A lone histidine sits among the β-strand residues of this binding site, next to an isoleucine. The target is a hydroxymyristoyl-ACP dehydratase from Aquimarina, and the binder is a nanobody. All structures and binding effects described here are inferred by computation, not observed in experiments.

Target sequence: MTTLSILKELPYQKPFLFVDRIIHVNEQQITGTYTFLEDEYFYKGHQKKEPVTPGFILIECMSQIGLVSLGIYLFRNELRDEPLGVAITDTNIHFYTSVLPGEKVTVISDKEYFKFNILKCKMVMYDSKQNLIAKGTITAKLTP

Starting nanobody: EVQLVESGGGLVQAGGSLRLSCVASGIDIDNGLHAWYRQPPGNERDWVATIFGDHTNYADSVKGRFTVSRDNAKNTLYLQMNSLEPEDTATYYCWDDQEDIWGQGTLVTVSS

Predicted structure:
Amino acid sequence: MTTLSILKELPYQKPFLFVDRIIHVNEQQITGTYTFLEDEYFYKGHQKKEPVTPGFILIECMSQIGLVSLGIYLFRNELRDEPLGVAITDTNIHFYTSVLPGEKVTVISDKEYFKFNILKCKMVMYDSKQNLIAKGTITAKLTP
Amino acid sequence: EVQLVESGGGLVQAGGSLRLSCVASGIDIDNGLHAWYRQPPGNERDWVATIFGDHTNYADSVKGRFTVSRDNAKNTLYLQMNSLEPEDTATYYCWDDQEDIWGQGTLVTVSS
């Protein structure tokens, strides 16, 4: 399964798709990138004085790159006509720096646990200068 | 102005080793997401290894045999290739994420 096929299999579309590129993937790790657009819909309301990427949108970006994309790879021999089902069951994310409109982020995700269709990943998000934006874990139940 | 130049390719017998270099100019290797890819004759370009800060990762086919690293003083990425096999024969490219730029490649031929 190619990194381009992973993008095609994602169950998201604009304006709720936060994956531009999967750099690499294997059984243990995935790395991907996204550039937040200047005109993303949430900047209109978050926040009144200055646009900044909401923390929950950063979590969603981390989940789409680091968990869902890896899940598509892990189930590559089992996916059929339906998109991979994803139900997030737990998040534990700490935030360090803000992400502004126009900024590019890199997400690195390591598989910590994958049994009984439960995927837990330890992941980090960096900006283009390698500053730590966020890190922690996300766990989801996956349905192939 | 931004340029990546690979070197160190050549002919090697199976079981041998090579170290590839990728010298960057116009960008700082230390700050970027970089990768090595390879294109076997008549095939598509395949991912080999990634480095980003202190993070490294490898394609399953090369894990344990190849090591990516960098030397910040020389602004150079390296790919140490050990236990080479004929299926490692390819043109090897380095890639920079920030500028989305490739080097011209260096050919590695592994004979049996």

Numbering runs sequentially along each chain rather than by an antibody scheme, and residues belong to the nanobody unless marked as the target's.

What does T50S+D97V do, when T50 in CDR2 packs against and hydrogen-bonds to target H24, and D97 in CDR3 forms a salt bridge with target K104? Predicted affinity decreases. The variant cannot be placed reliably on the target. Losing the charge pair may matter, but the two swaps cannot be separated.

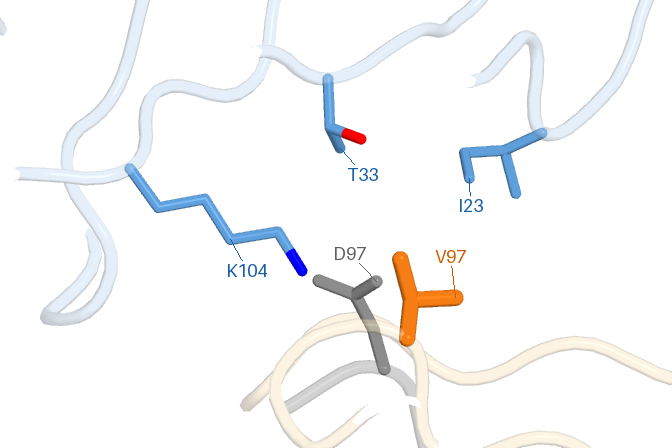
D97V near target I23, T33 and K104, with the old side chain gray, the new one orange and target residues blue. Dashes in these pictures mark polar contacts in a single prediction; the text follows the consensus of the predictions, so the two can differ.

What about D30H+G32Q in CDR1, where D30 has no lasting contact and G32 only grazes target Q130? The pair is predicted to be neutral and is not kept. Q32 hydrogen-bonds to the backbone of target S128, without evident benefit.

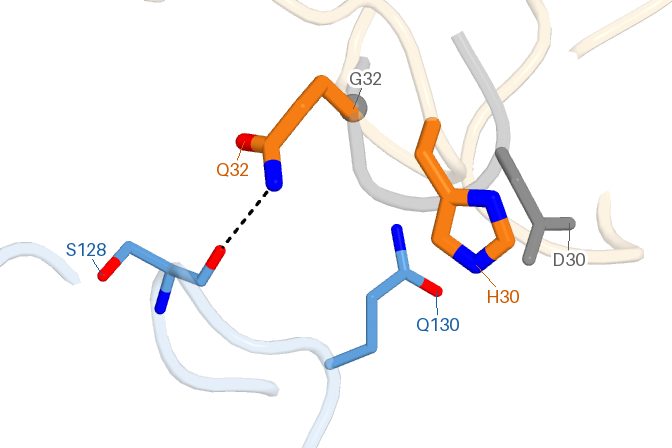
D30H+G32Q with target S128 and Q130.

How does N57R+D97T fare, given that N57 in CDR2 rests against target H24 and Q29, hydrogen-bonding to the latter, while D97 pairs with target K104? It is computed to be unfavorable. No dependable pose emerges, so arginine's bulk and the missing acid are only possible causes.

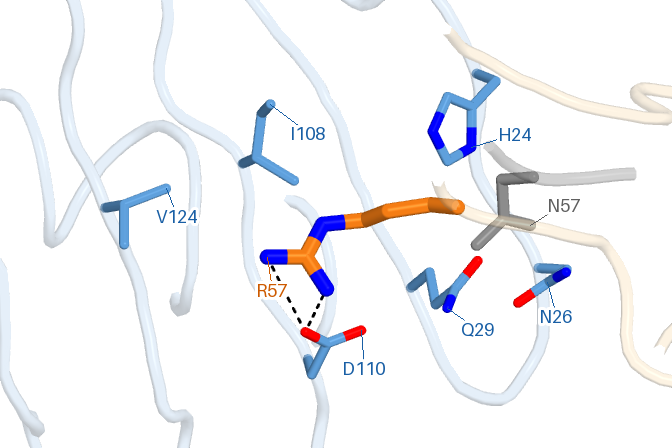
N57R amid target H24, Q29, I108 and D110.

What follows from G53V+T56L in CDR2, where G53 just brushes target Q130 and T56 has no stable partner? Predicted affinity increases greatly, and this variant becomes the working design. V53 packs against target Y126 and Q130, while L56 makes no steady contact. Valine plausibly buries surface that glycine leaves open, though neither swap is tested alone.

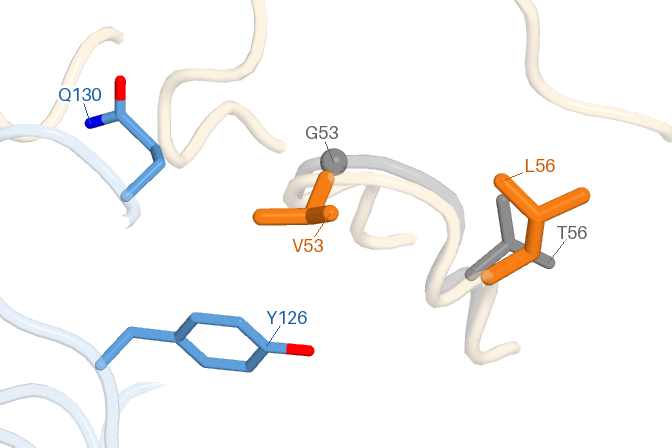
G53V+T56L with target Y126 and Q130.

How does the working design respond to T50I+D97G, which replaces partners of target H24 and K104? The modelled interface deteriorates sharply. I50 touches target H24 without a hydrogen bond, and G97 offers target K104 only a backbone bond. L33 also leaves target I23, and Y58 loses its backbone bond to target N26. Removing both polar side chains probably loosens the wider fit.

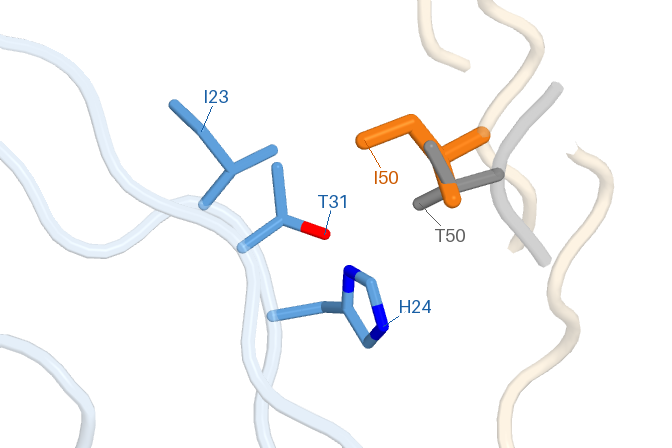
T50I beside target I23, H24 and T31.

And T50D+Y58R, changing the threonine on target H24 and the CDR2 tyrosine whose backbone bonds to target N26? This is predicted to be strongly deleterious. D50 keeps the hydrogen bond but not the packing, and R58 scarcely reaches target N26. Backbone bonds form elsewhere, but framework Y37 loses its bond to target I23, and N31 leaves target Q130. A hydrogen bond at position 50 may not suffice by itself.

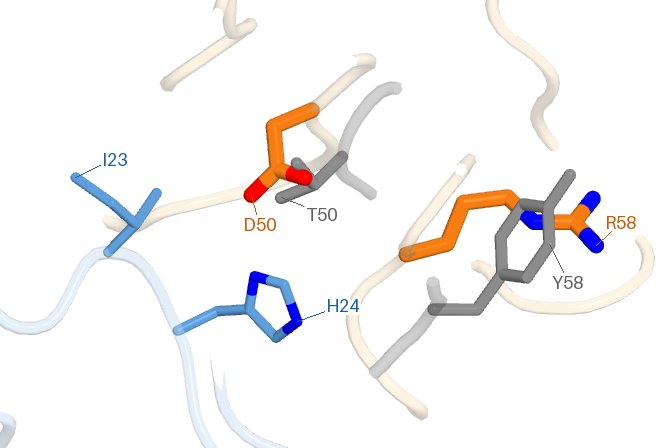
T50D+Y58R with target I23 and H24.

What if N57D alone turns the amide lying against target H24 and Q29 into an acid? Predicted affinity decreases. D57 retains the packing and the hydrogen bond, but sits close to target D110, so repulsion between like charges is the likely cost. N31 also slips off target Q130.

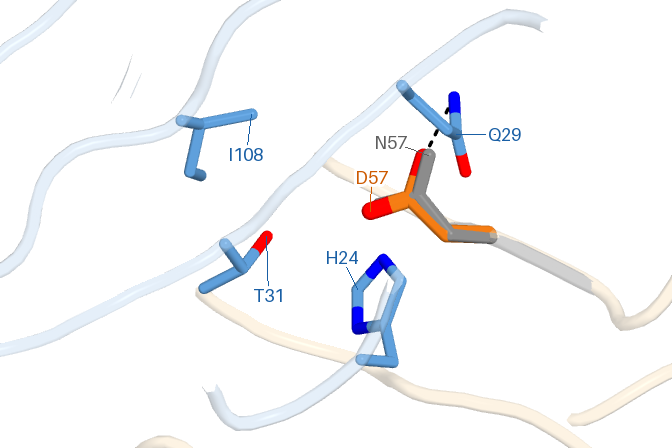
N57D among target H24, Q29, T31 and I108.

What happens when T50V puts a methyl in place of the hydroxyl that bonds to target H24? The swap is computed to be unfavorable. V50 packs against target I23 and H24, but that bond disappears, as do those from Y37 and Y58, and N57 packs less well. Since valine and threonine are nearly the same shape, the hydroxyl appears to matter.

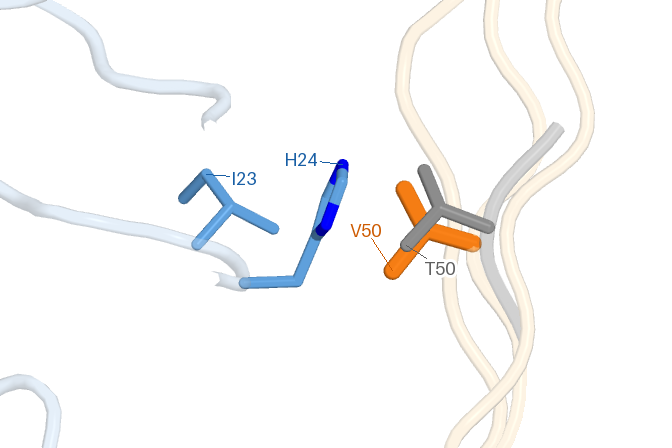
T50V next to target I23 and H24.

Where does N31T+H55W lead, when N31 in CDR1 leans on target Q130, and H55 in CDR2 contacts target I108 and Y126, hydrogen-bonding to the tyrosine? Predicted affinity decreases steeply. The new threonine still meets target Q130, although F52 no longer does. W55 lies against target I108 and V124, and its loss of target Y126 is the likeliest explanation.

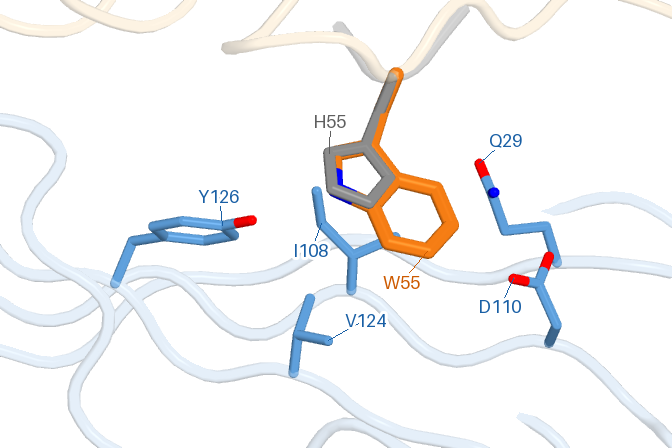
H55W with target I108, V124 and Y126.

What comes of F52Y+N57G, with F52 in CDR2 covering target T106, I108, Y126 and Q130, and N57 bonded to target Q29? The modelled interface is about as good as before, so neither swap is kept. Y52 preserves the packing and bonds to the backbone of target D127. G57 gives up most contact, perhaps offset by that bond and another from the L56 backbone to target Q29.

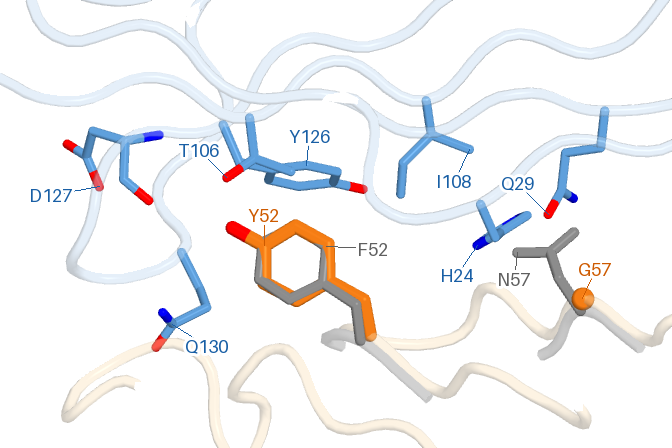
F52Y+N57G with target H24, Q29, Y126 and D127.

How about L33Q+N57K, replacing the CDR1 leucine on target I23 and the asparagine on target H24 and Q29? The pair is computed to be highly unfavorable. Both new residues keep their packing partners, and K57 even forms a salt bridge with target D110. The cost may come from polar glutamine against isoleucine, the lost bond to target Q29, or N31 leaving target Q130.

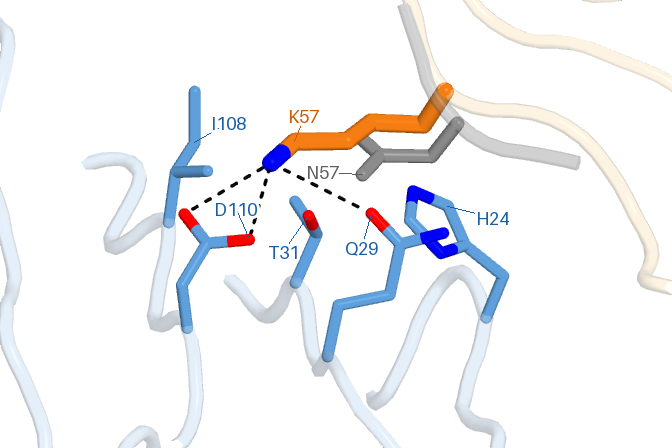
N57K near target H24, Q29 and D110.

What does G32T+D100L change, given that G32 skims target Q130 and D100 in CDR3 forms a salt bridge with target R21? Predicted affinity holds roughly level, and the working design stands. Both new side chains make only glancing contact, W95 leaves target I23, and D97 gains a backbone bond to target K104. The bridge to target R21 seems dispensable.

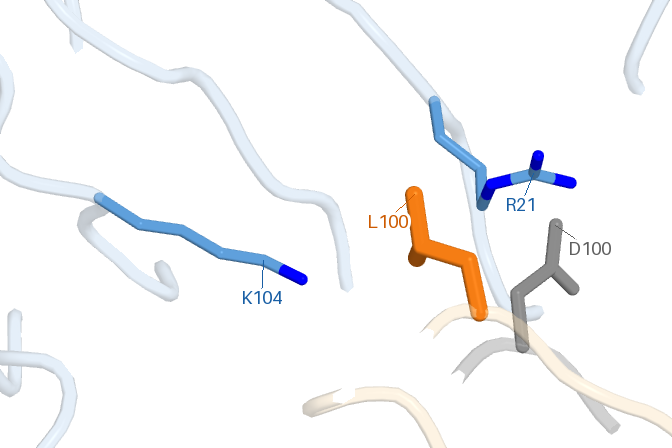
D100L with target R21 and K104.

What of N31R+F52Y, at two positions that both touch target Q130, with F52 also spanning the patch around target Y126? This variant is predicted to be neutral and is set aside. R31 adds a bond to the backbone of target Q130, while Y52 packs as phenylalanine does. The new bond may merely replace one to water.

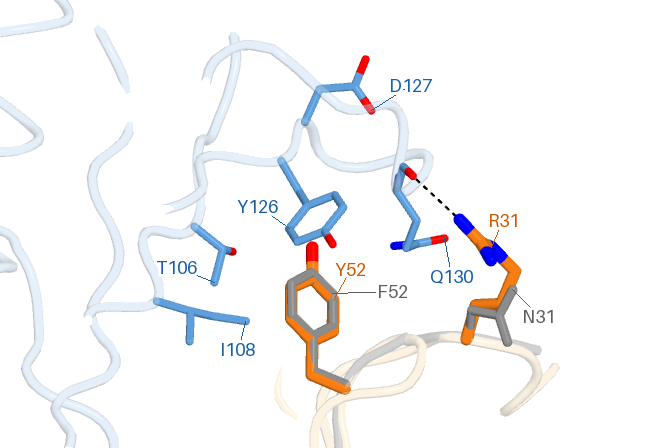
N31R+F52Y with target T106, I108, Y126 and Q130.

What if D97E lengthens the acid paired with target K104 by one methylene? The modelled interface improves, and the swap joins the working design. E97 keeps the salt bridge and also packs against target I23, probably thanks to its longer reach. Elsewhere, framework D60 meets target E27, bonding to its backbone despite their like charges, and N57 loses its bond to target Q29.

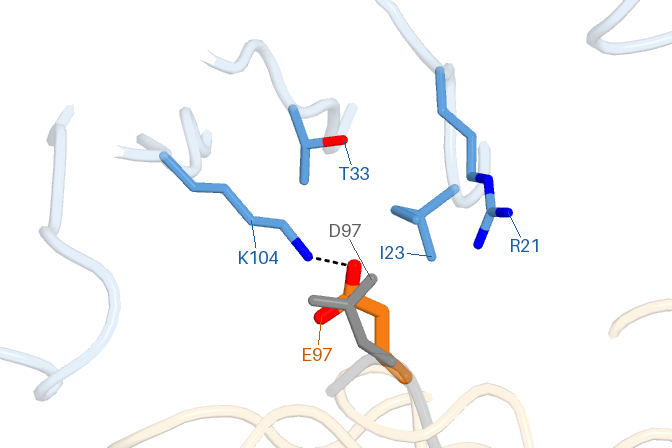
D97E among target R21, I23, T33 and K104.

How does N31Q+F52Y fare, now that N31 only grazes target Q130 and F52 still covers target T106, I108, Y126 and Q130? It is predicted to be beneficial, and both swaps are carried forward. The contacts at these positions are essentially unchanged and do not explain the gain.

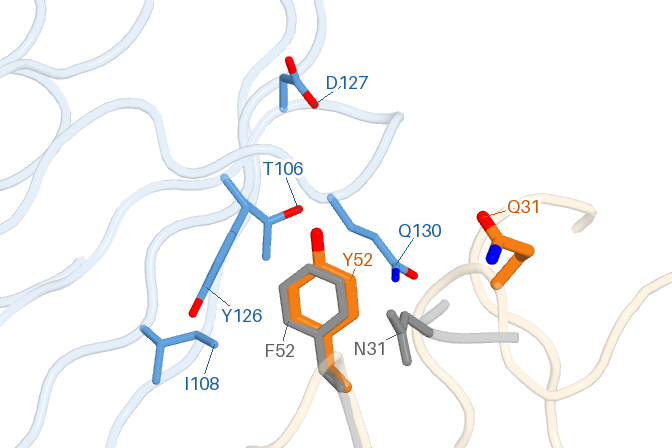
N31Q+F52Y with target T106, I108, Y126 and Q130.

What results from G32L+E97W, when the G32 backbone now bonds to target Q130 and E97 engages target I23 and K104? The modelled interface deteriorates severely, with no trustworthy pose. Tryptophan cannot form the salt bridge, and either larger side chain might crowd the site.

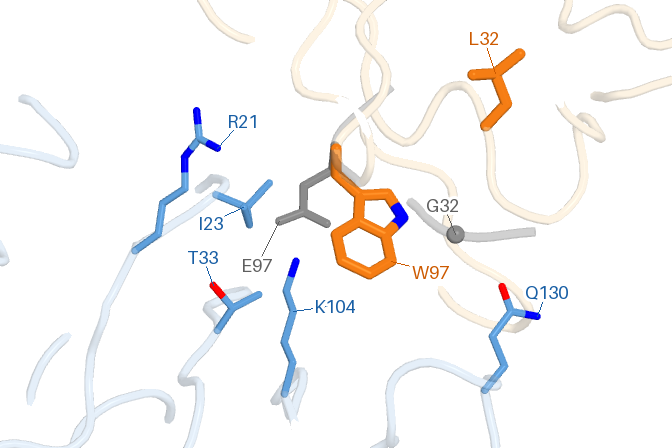
G32L+E97W laid onto the earlier design's pose, with target I23, K104 and Q130.

And Y52F+N57A, trimming the tyrosine over target Y126 and its neighbors, and the asparagine against target Q29? Predicted affinity is little changed, and the working design stays. F52 keeps its partners except target Q130, while A57 rests on target H24. Neither polar group appears essential.

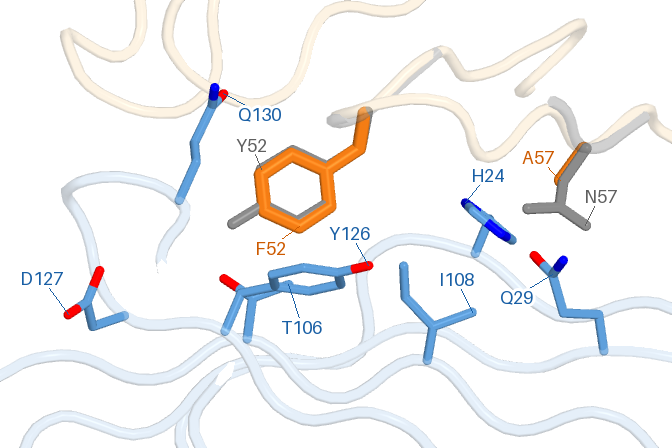
Y52F+N57A with target H24, Q29, Y126 and Q130.

The best design overall carries N31Q+F52Y+G53V+T56L+D97E. Its interface is modelled with confidence, and its predicted affinity is far above that of the start.

Final sequence: EVQLVESGGGLVQAGGSLRLSCVASGIDIDQGLHAWYRQPPGNERDWVATIYVDHLNYADSVKGRFTVSRDNAKNTLYLQMNSLEPEDTATYYCWDEQEDIWGQGTLVTVSS

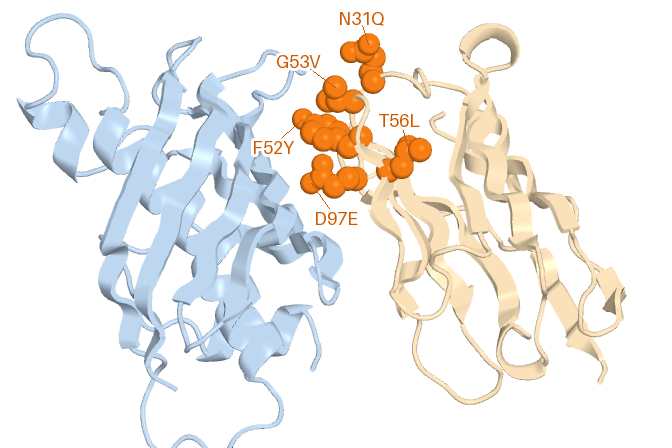
The whole final complex, with the target pale blue, the binder pale orange and side chains that differ from the start as orange spheres.

What, then, does this target want from a binder? Around target I23 and H24, the predictions favor threonine at 50, which both packs and hydrogen-bonds, supported by L33, Y37, W47 and W95. Around target Y126, they favor phenylalanine or tyrosine at 52, histidine at 55, and a small hydrophobe such as valine at 53, seen only together with L56. Facing target K104, they favor an acid at 97, preferably glutamate, which also reaches target I23.

The predictions argue against removing the hydroxyl at 50 or placing an acid at 57, near target D110. On the weaker evidence of paired swaps, they also disfavor long basic residues at 57, tryptophan at 55, glutamine at 33 and uncharged residues at 97, while tolerating small neutral residues at 57 and the loss of the salt bridge at 100.